Target, a HicA-family addiction module toxin from Micrococcaceae (possibly one domain of it): MKTTKTKEVTKFLTAQGWSVIRSQGPHDVWAPPDGSKVFALPRHKETSPGIIRQLSKIFPQIPRSWK
Starting binder, a 94-residue minibinder: DEEEGEEGLSLEELERLARELIKFAEEEYRRESKELGLKNISNERGFRELISEYYESFREALKKAEDREEAKNIVSYYKDDIKSSVFDLLMEER

HicA proteins are the toxin halves of bacterial toxin-antitoxin pairs. The patch of interest on this target mixes several kinds of chemistry. Strands supply Arg22, Gln24, His27, Val29, Phe39, Ala40 and Pro42. Helices supply Gly50, Ile51, Arg53, Gln54 and Lys57, and loops add Met1, Pro26, Val38, His44, Glu46 and Ser48. A binder here meets greasy surface, histidines that can hydrogen-bond, and positive charge from arginine and lysine.

Everything said here about structure and binding comes from computation, not from measurement. The starting binder has no pose the model trusts, so its contacts cannot be read at the outset. It is the first incumbent, and each trial changes the incumbent of the moment.

Trial 1: S85N

Problem: Ser85 sits on the binder's helix 3. S85N replaces its small hydroxyl side chain with a larger amide. Evaluate how this change affects the binder compared with the incumbent.

Solution: It probably underperforms the incumbent, so Ser85 stays. Neither version gives a trustworthy pose, so there are no contacts to explain the drop. The added bulk may be unwelcome, but that is only an inference.

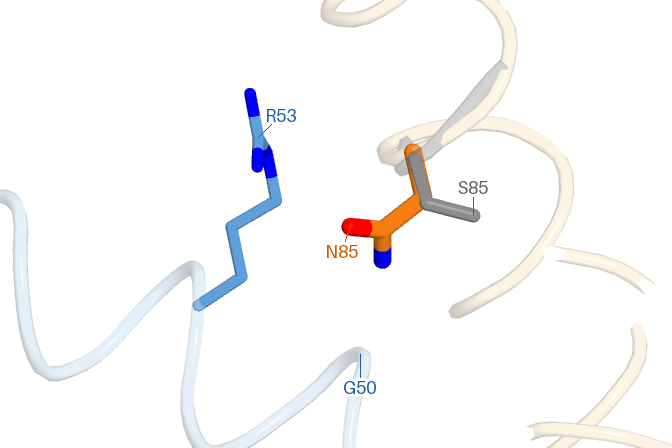
Close-up of S85N, with the old side chain in gray, the new one in orange and the target's Gly50 and Arg53 in blue; the old binder is laid onto the new pose. The close-ups each come from a single predicted structure, whose polar contacts are dashed; some don't hold up in repeat predictions, and the text doesn't count them.

Trial 2: M91Y

Problem: Met91 lies further along helix 3. M91Y exchanges a flexible, greasy side chain for an aromatic ring with a hydroxyl. Is the variant a stronger binder than the incumbent?

Solution: No, it is predicted to be equivalent, and Met91 stays. The pose is uncertain before and after, so the contacts cannot say why. Both side chains are large and mostly nonpolar, which may be why the exchange matters little.

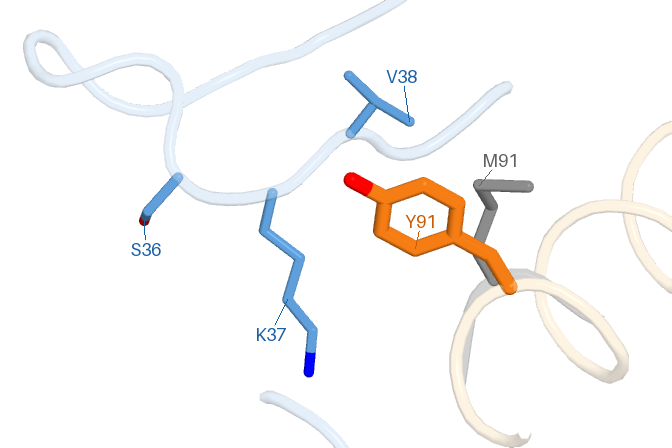
Close-up of M91Y, with the target's Ser36, Lys37 and Val38.

Trial 3: F87L

Problem: Phe87 is also on helix 3. F87L keeps the position greasy but swaps the aromatic ring for a smaller, branched side chain. If we introduce it, should we expect the binder to improve?

Solution: No, a decline is expected, and Phe87 stays. Again no reliable pose exists on either side of the change. One inference is that the position benefits from the ring's larger nonpolar surface, but no modelled contact confirms it.

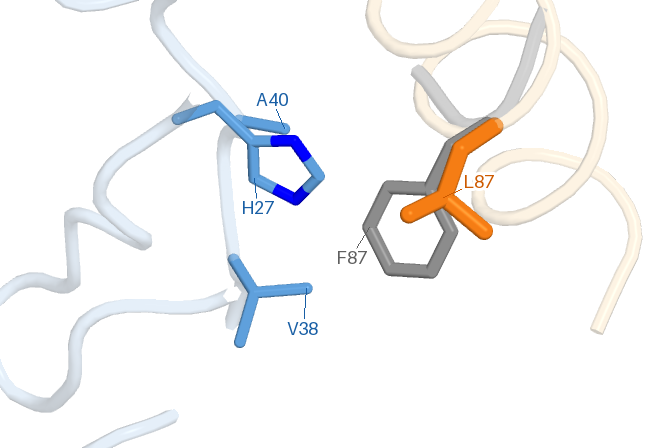
Close-up of F87L, with the target's His27, Val38 and Ala40.

Trial 4: E92N

Problem: Glu92 is near the end of helix 3. E92N removes its negative charge and leaves a shorter, neutral amide. Is binding to the target worse or better with this change?

Solution: Neither; predicted binding is unchanged, and Glu92 stays. Without a dependable pose for either version, nobody can say whether the charge had a partner on the target. The result shows only that losing it costs nothing noticeable in this background.

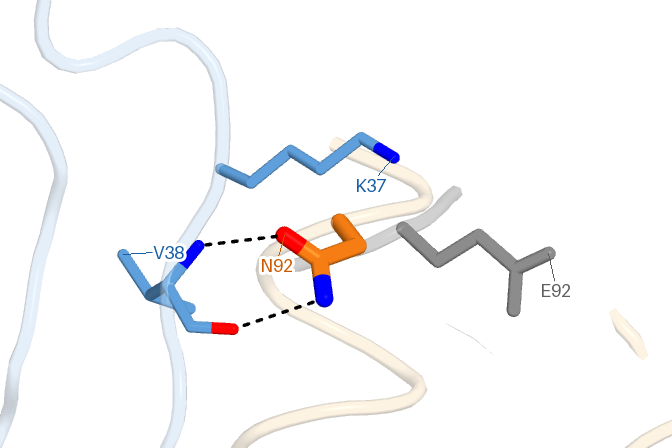
Close-up of E92N, with the target's Lys37 and Val38; the old binder is laid onto the new pose.

Trial 5: S85Q

Problem: This trial returns to Ser85 on helix 3. S85Q puts in an amide one carbon longer than the asparagine of trial 1. How should the variant be ranked against the incumbent in binding the target?

Solution: It is predicted to rank below the incumbent, so Ser85 stays once more. The contacts remain unreadable. Still, two larger amides have now fallen short at this position, which fits the inference that it prefers something small.

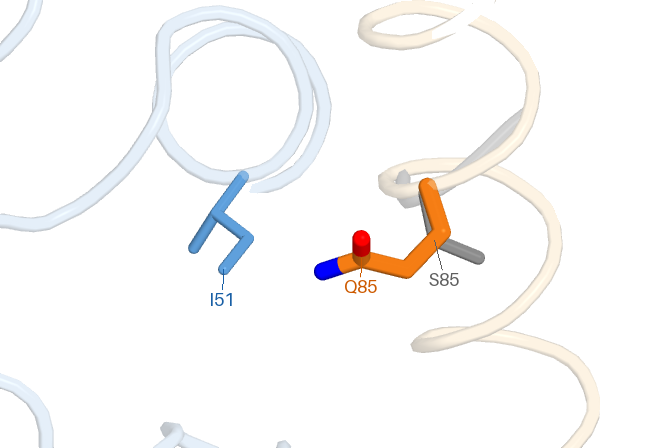
Close-up of S85Q, with the target's Ile51; the old binder is laid onto the new pose.

Trial 6: D81Q

Problem: Asp81 is on helix 3, about one turn before Ser85. D81Q trades a short acid for a longer, uncharged amide. Where does the variant stand relative to the incumbent in binding the target?

Solution: It is expected to stand behind the incumbent, and Asp81 stays. No confident pose shows what the acid was doing. The loss of negative charge may matter on a site that carries arginine and lysine, but the change also alters size, so the cause is open.

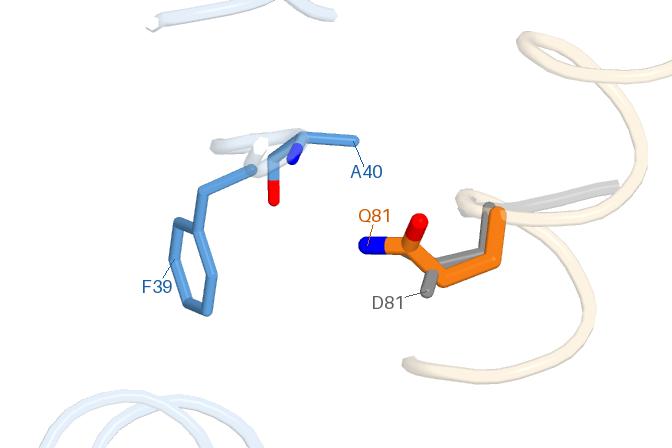
Close-up of D81Q, with the target's Phe39 and Ala40; the old binder is laid onto the new pose.

Trial 7: Y77W

Problem: Tyr77 is in the early part of helix 3. Y77W replaces its phenol ring with tryptophan's larger double ring. Evaluate how this change affects the binder compared with the incumbent.

Solution: It probably outperforms the incumbent, and the variant with Trp77 becomes the new one. Tyr77 had no readable contacts. Trp77 appears in a confident pose, lying against the target's Met1, His44, Glu46 and Ser48 and hydrogen-bonding to His44. The likely reason is that its broad aromatic surface can cover several neighbours while still offering a polar group.

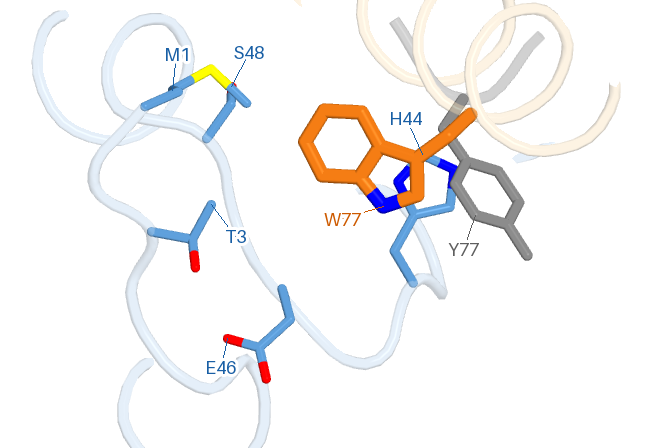
Close-up of Y77W, with the target's Met1, Thr3, His44, Glu46 and Ser48.

Trial 8: E35A

Problem: Glu35 is on the binder's helix 1. E35A cuts a charged side chain back to a single methyl group. Is the variant a stronger binder than the incumbent?

Solution: Yes, it is predicted to be stronger, and the variant with Ala35 becomes the incumbent. The contacts do not really explain it. Neither Glu35 nor Ala35 holds a steady contact with the target. The one recorded difference is elsewhere, where the binder's Glu92 now rests against the target's Lys57. Any benefit of the change at position 35 must therefore be indirect.

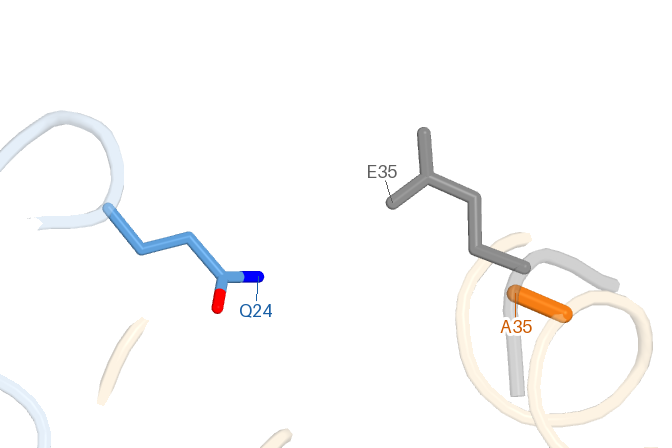
Close-up of E35A, with the target's Gln24.

Trial 9: D88N

Problem: Asp88 is on helix 3. D88N keeps nearly the same size and shape but turns the acid into a neutral amide. If we introduce it, should we expect the binder to improve?

Solution: Yes, a large improvement is expected, and the variant with Asn88 takes over as the incumbent. Asp88 already packed against the target's Phe39, Ala40 and Gln54 and hydrogen-bonded to the backbone of Ala40. Asn88 keeps all of that and adds a hydrogen bond to Gln54. Nearby, the binder's Asp81 gains a hydrogen bond to His44 and the backbone of Ser85 gains one to Gln54, while Asp80 no longer packs on His44. A neutral amide probably suits this partly greasy, partly amide surface better than a charge does.

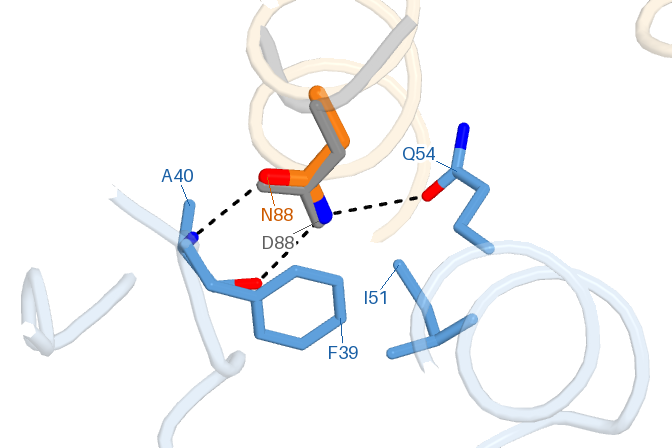
Close-up of D88N, with the target's Phe39, Ala40, Ile51 and Gln54.

Trial 10: W77F

Problem: Trp77 is now part of the incumbent. W77F keeps an aromatic ring on helix 3 but makes it smaller and purely nonpolar. Is binding to the target worse or better with this change?

Solution: Worse, by prediction, so Trp77 stays. In the incumbent, Trp77 both packs on and hydrogen-bonds to the target's His44. Phe77 keeps the packing and loses the hydrogen bond. The binder's Asp80 takes up contact with His44 as Asp81 gives it up. The missing polar group is a plausible reason for the decline.

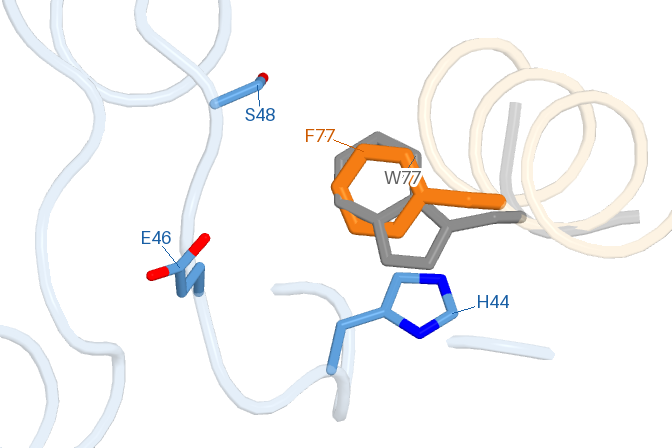
Close-up of W77F, with the target's His44, Glu46 and Ser48.

Trial 11: K83T

Problem: Lys83 is on helix 3. K83T swaps a long, positively charged side chain for a short, neutral one. How should the variant be ranked against the incumbent in binding the target?

Solution: It is predicted to rank level with the incumbent, which keeps Lys83. Either residue packs against the target's Pro26. Proline has no charge to answer lysine's, so it is reasonable to infer that the charge adds little here.

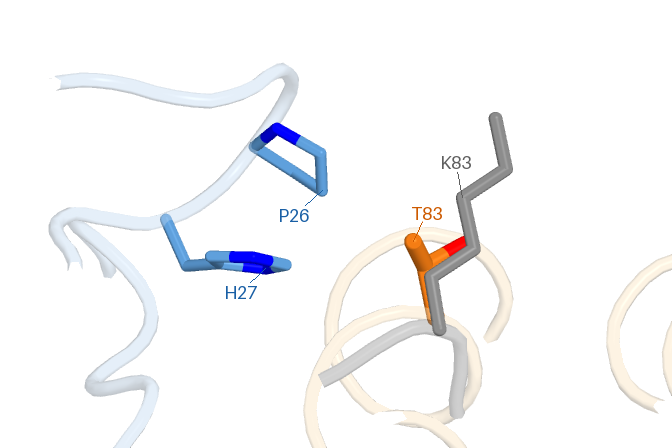
Close-up of K83T, with the target's Pro26 and His27.

Trial 12: N88S

Problem: This trial revisits position 88 on helix 3. N88S shortens the amide to a small hydroxyl. Where does the variant stand relative to the incumbent in binding the target?

Solution: It is expected to fall far behind the incumbent, and Asn88 stays. Ser88 still hydrogen-bonds to the backbone of the target's Ala40. Gone are the packing on Phe39, Ala40 and Gln54 and the hydrogen bond to Gln54. Elsewhere, Glu92 loses its salt bridge with Lys57, and Asp80 replaces Asp81 at His44. Serine is probably too short to do asparagine's several jobs.

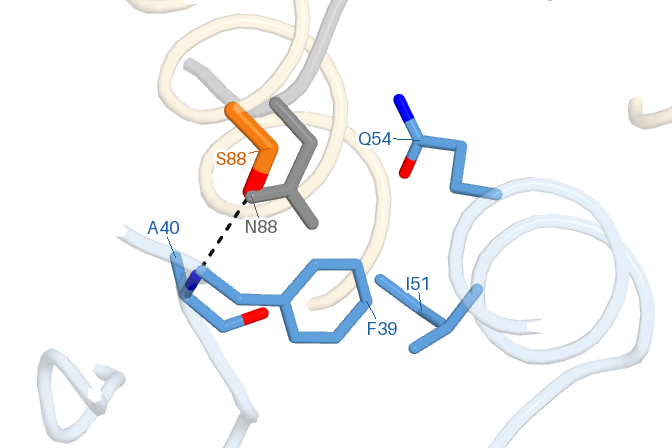
Close-up of N88S, with the target's Phe39, Ala40, Ile51 and Gln54.

Trial 13: W77R

Problem: Position 77 on helix 3 comes up again. W77R replaces the aromatic double ring with a long, positively charged side chain. Evaluate how this change affects the binder compared with the incumbent.

Solution: It probably underperforms the incumbent, so Trp77 stays. Arg77 packs on the target's His44 and Glu46 and forms a salt bridge with Glu46. It gives up tryptophan's hydrogen bond to His44, and Asp81 also lets go of that histidine. Some helix 2 residues gain contacts: Glu53 with Arg53, Tyr54 with Gly50 and Ser57 with Pro49. The new charge pair apparently does not make up for the lost aromatic residue.

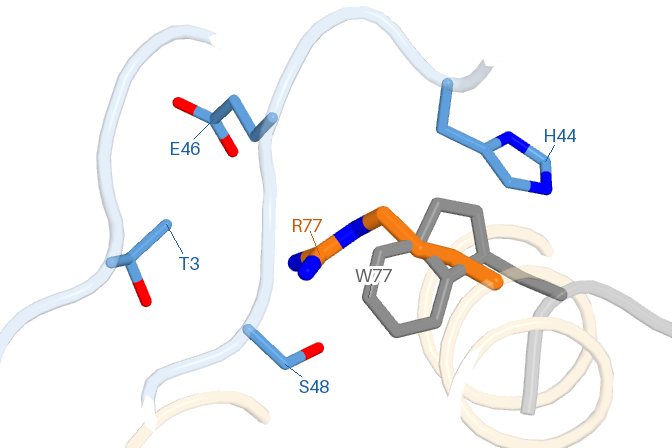
Close-up of W77R, with the target's Thr3, His44, Glu46 and Ser48.

Trial 14: L89F

Problem: Leu89 is on helix 3, next to Asn88. L89F makes a greasy side chain larger and aromatic. Is the variant a stronger binder than the incumbent?

Solution: No, it is predicted to be equivalent, and Leu89 stays. Both leucine and phenylalanine make only a marginal contact with the target's Gln54. With so little at stake in the interface, a neutral result is unsurprising.

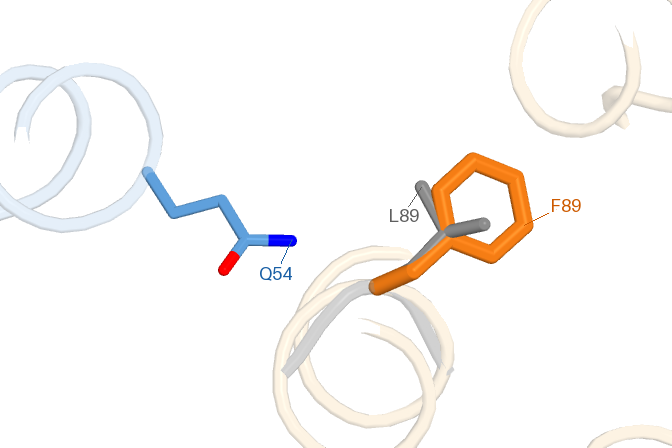
Close-up of L89F, with the target's Gln54.

Trial 15: L50F

Problem: Leu50 is on the binder's helix 2. L50F makes the same swap as the previous trial, at a different place. If we introduce it, should we expect the binder to improve?

Solution: No, a steep decline is expected, and Leu50 stays. Leu50 only grazes the target's Gln54, and Phe50 has no steady contact at all. Asp80 also replaces Asp81 as the hydrogen-bonding partner of His44. These shifts look too small for so large a drop. The bulkier ring may disturb the binder itself, though the contacts do not show that.

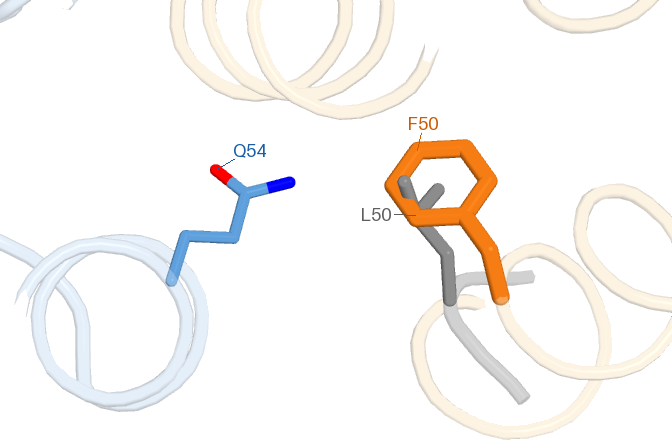
Close-up of L50F, with the target's Gln54.

Trial 16: Y54R

Problem: Tyr54 is on helix 2. Y54R replaces an aromatic ring with a long, positively charged side chain. Is binding to the target worse or better with this change?

Solution: Better, by prediction, and the variant with Arg54 becomes the incumbent. The residue's own contacts stay slight: Tyr54 grazes the target's Ser48 and Ile51, and Arg54 adds Gly50. The larger gains are nearby. The binder's Glu49 forms a salt bridge with the target's Arg53, Glu53 packs on that same arginine, and Tyr78 reaches Met1. Asp81 loses its contacts with His44, so that loss alone need not spoil a design. The improvement probably owes more to the acids meeting Arg53 than to Arg54's own touch.

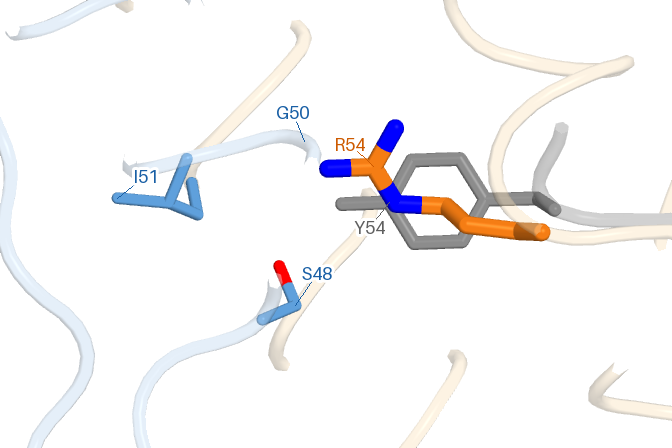
Close-up of Y54R, with the target's Ser48, Gly50 and Ile51.

Trial 17: L14I

Problem: Leu14 is on helix 1. L14I moves a branch point in a greasy side chain without changing its size. How should the variant be ranked against the incumbent in binding the target?

Solution: It is predicted to rank level with the incumbent, which keeps Leu14. Neither residue has a steady contact with the target, and the two are close chemical relatives, so little reason for a difference exists.

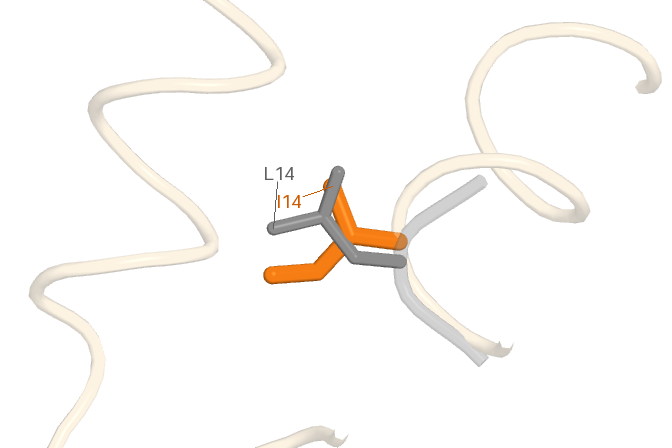
Close-up of L14I, where no target residue is close enough to be drawn.

Trial 18: R54E

Problem: Position 54 on helix 2 returns. R54E reverses the charge from positive to negative. Where does the variant stand relative to the incumbent in binding the target?

Solution: It is expected to stand behind the incumbent, so Arg54 stays. Arg54's light contacts with the target's Ser48, Gly50 and Ile51 disappear. So do the Glu49 salt bridge and the Glu53 packing, both with the target's Arg53, and Ser85's hydrogen bond to Gln54. A third acid close to Glu49 and Glu53 may crowd negative charge together, which would fit the loss.

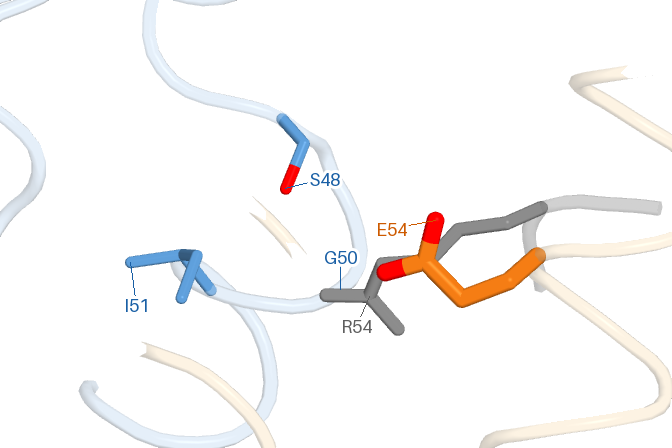
Close-up of R54E, with the target's Ser48, Gly50 and Ile51.

Trial 19: S84G

Problem: Ser84 is on helix 3. S84G removes the side chain altogether. Evaluate how this change affects the binder compared with the incumbent.

Solution: It probably matches the incumbent, which keeps Ser84. Ser84 hydrogen-bonds to the target's His27 and packs on His27 and Pro42. Gly84 merely brushes His27, Ala40 and Ile51. By inference, that hydrogen bond contributes little to predicted binding.

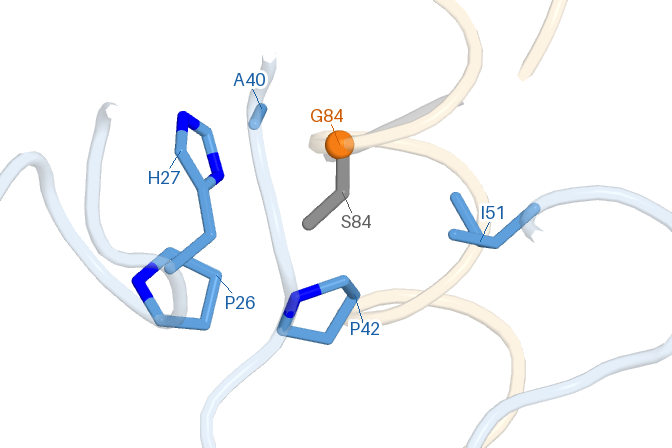
Close-up of S84G, with the target's Pro26, His27, Ala40, Pro42 and Ile51.

The final design

The last incumbent is the best overall. It carries E35A, Y54R, Y77W and D88N, and it is predicted to bind far better than the starting design, through an interface the model is confident about.

Final binder: DEEEGEEGLSLEELERLARELIKFAEEEYRRESKALGLKNISNERGFRELISERYESFREALKKAEDREEAKNIVSWYKDDIKSSVFNLLMEER

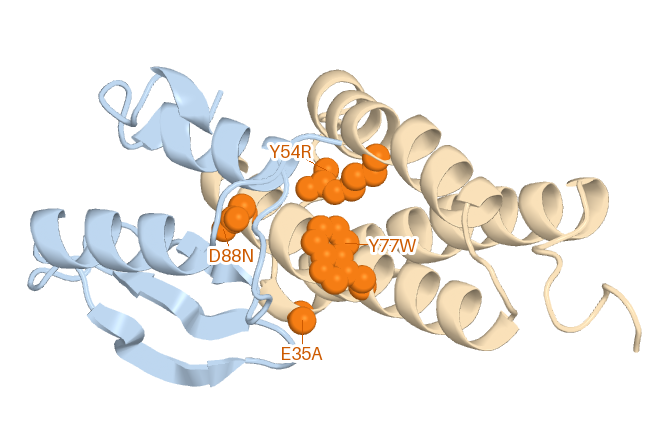
The whole final complex, with the target in pale blue, the binder in pale orange and the side chains that differ from the start as orange spheres.

What this target wants from a binder

The predictions favor a binder that lays helix 3 across the site and supports it with helix 2. Position 88 is the clearest case. It wants a neutral amide long enough to reach the backbone of Ala40 and the side chain of Gln54 while packing on Phe39. Aspartate ranks well below asparagine there, and serine does too.

Position 77 wants tryptophan, set against Met1, His44 and Ser48 and hydrogen-bonded to His44. Tyrosine, phenylalanine and arginine all rank lower, so neither a ring alone nor a charge alone seems to be enough.

On helix 2, the predictions favor acids at positions 49 and 53 to meet the target's Arg53, although neither acid was changed directly. Arginine at position 54 is favored over both tyrosine and glutamate, perhaps because it helps keep those acids in place. Leucine at position 50 is best left alone, since phenylalanine there is predicted to be very costly.

Position 85 should stay small. Serine is favored over asparagine and glutamine, and in the final model it hydrogen-bonds to Gln54. Position 87 favors phenylalanine over leucine, in keeping with its final packing on Val38 and Ala40. Position 81 favors aspartate over glutamine. The trials at these three positions came before any confident pose, so their explanations remain tentative.

Other positions are forgiving. Lysine or threonine at 83, serine or glycine at 84, and leucine or phenylalanine at 89 rank about equally. So did methionine or tyrosine at 91 and glutamate or asparagine at 92, but both were tried in the starting background. Glu92 pairs with Lys57 in the final model, so its neutral result may not carry over. Away from the interface, alanine at 35 is favored over glutamate for reasons the contacts leave unexplained.

What to avoid, then, is a charge at position 88, a lost aromatic at 77, extra bulk at 50 or 85, and an acid at 54.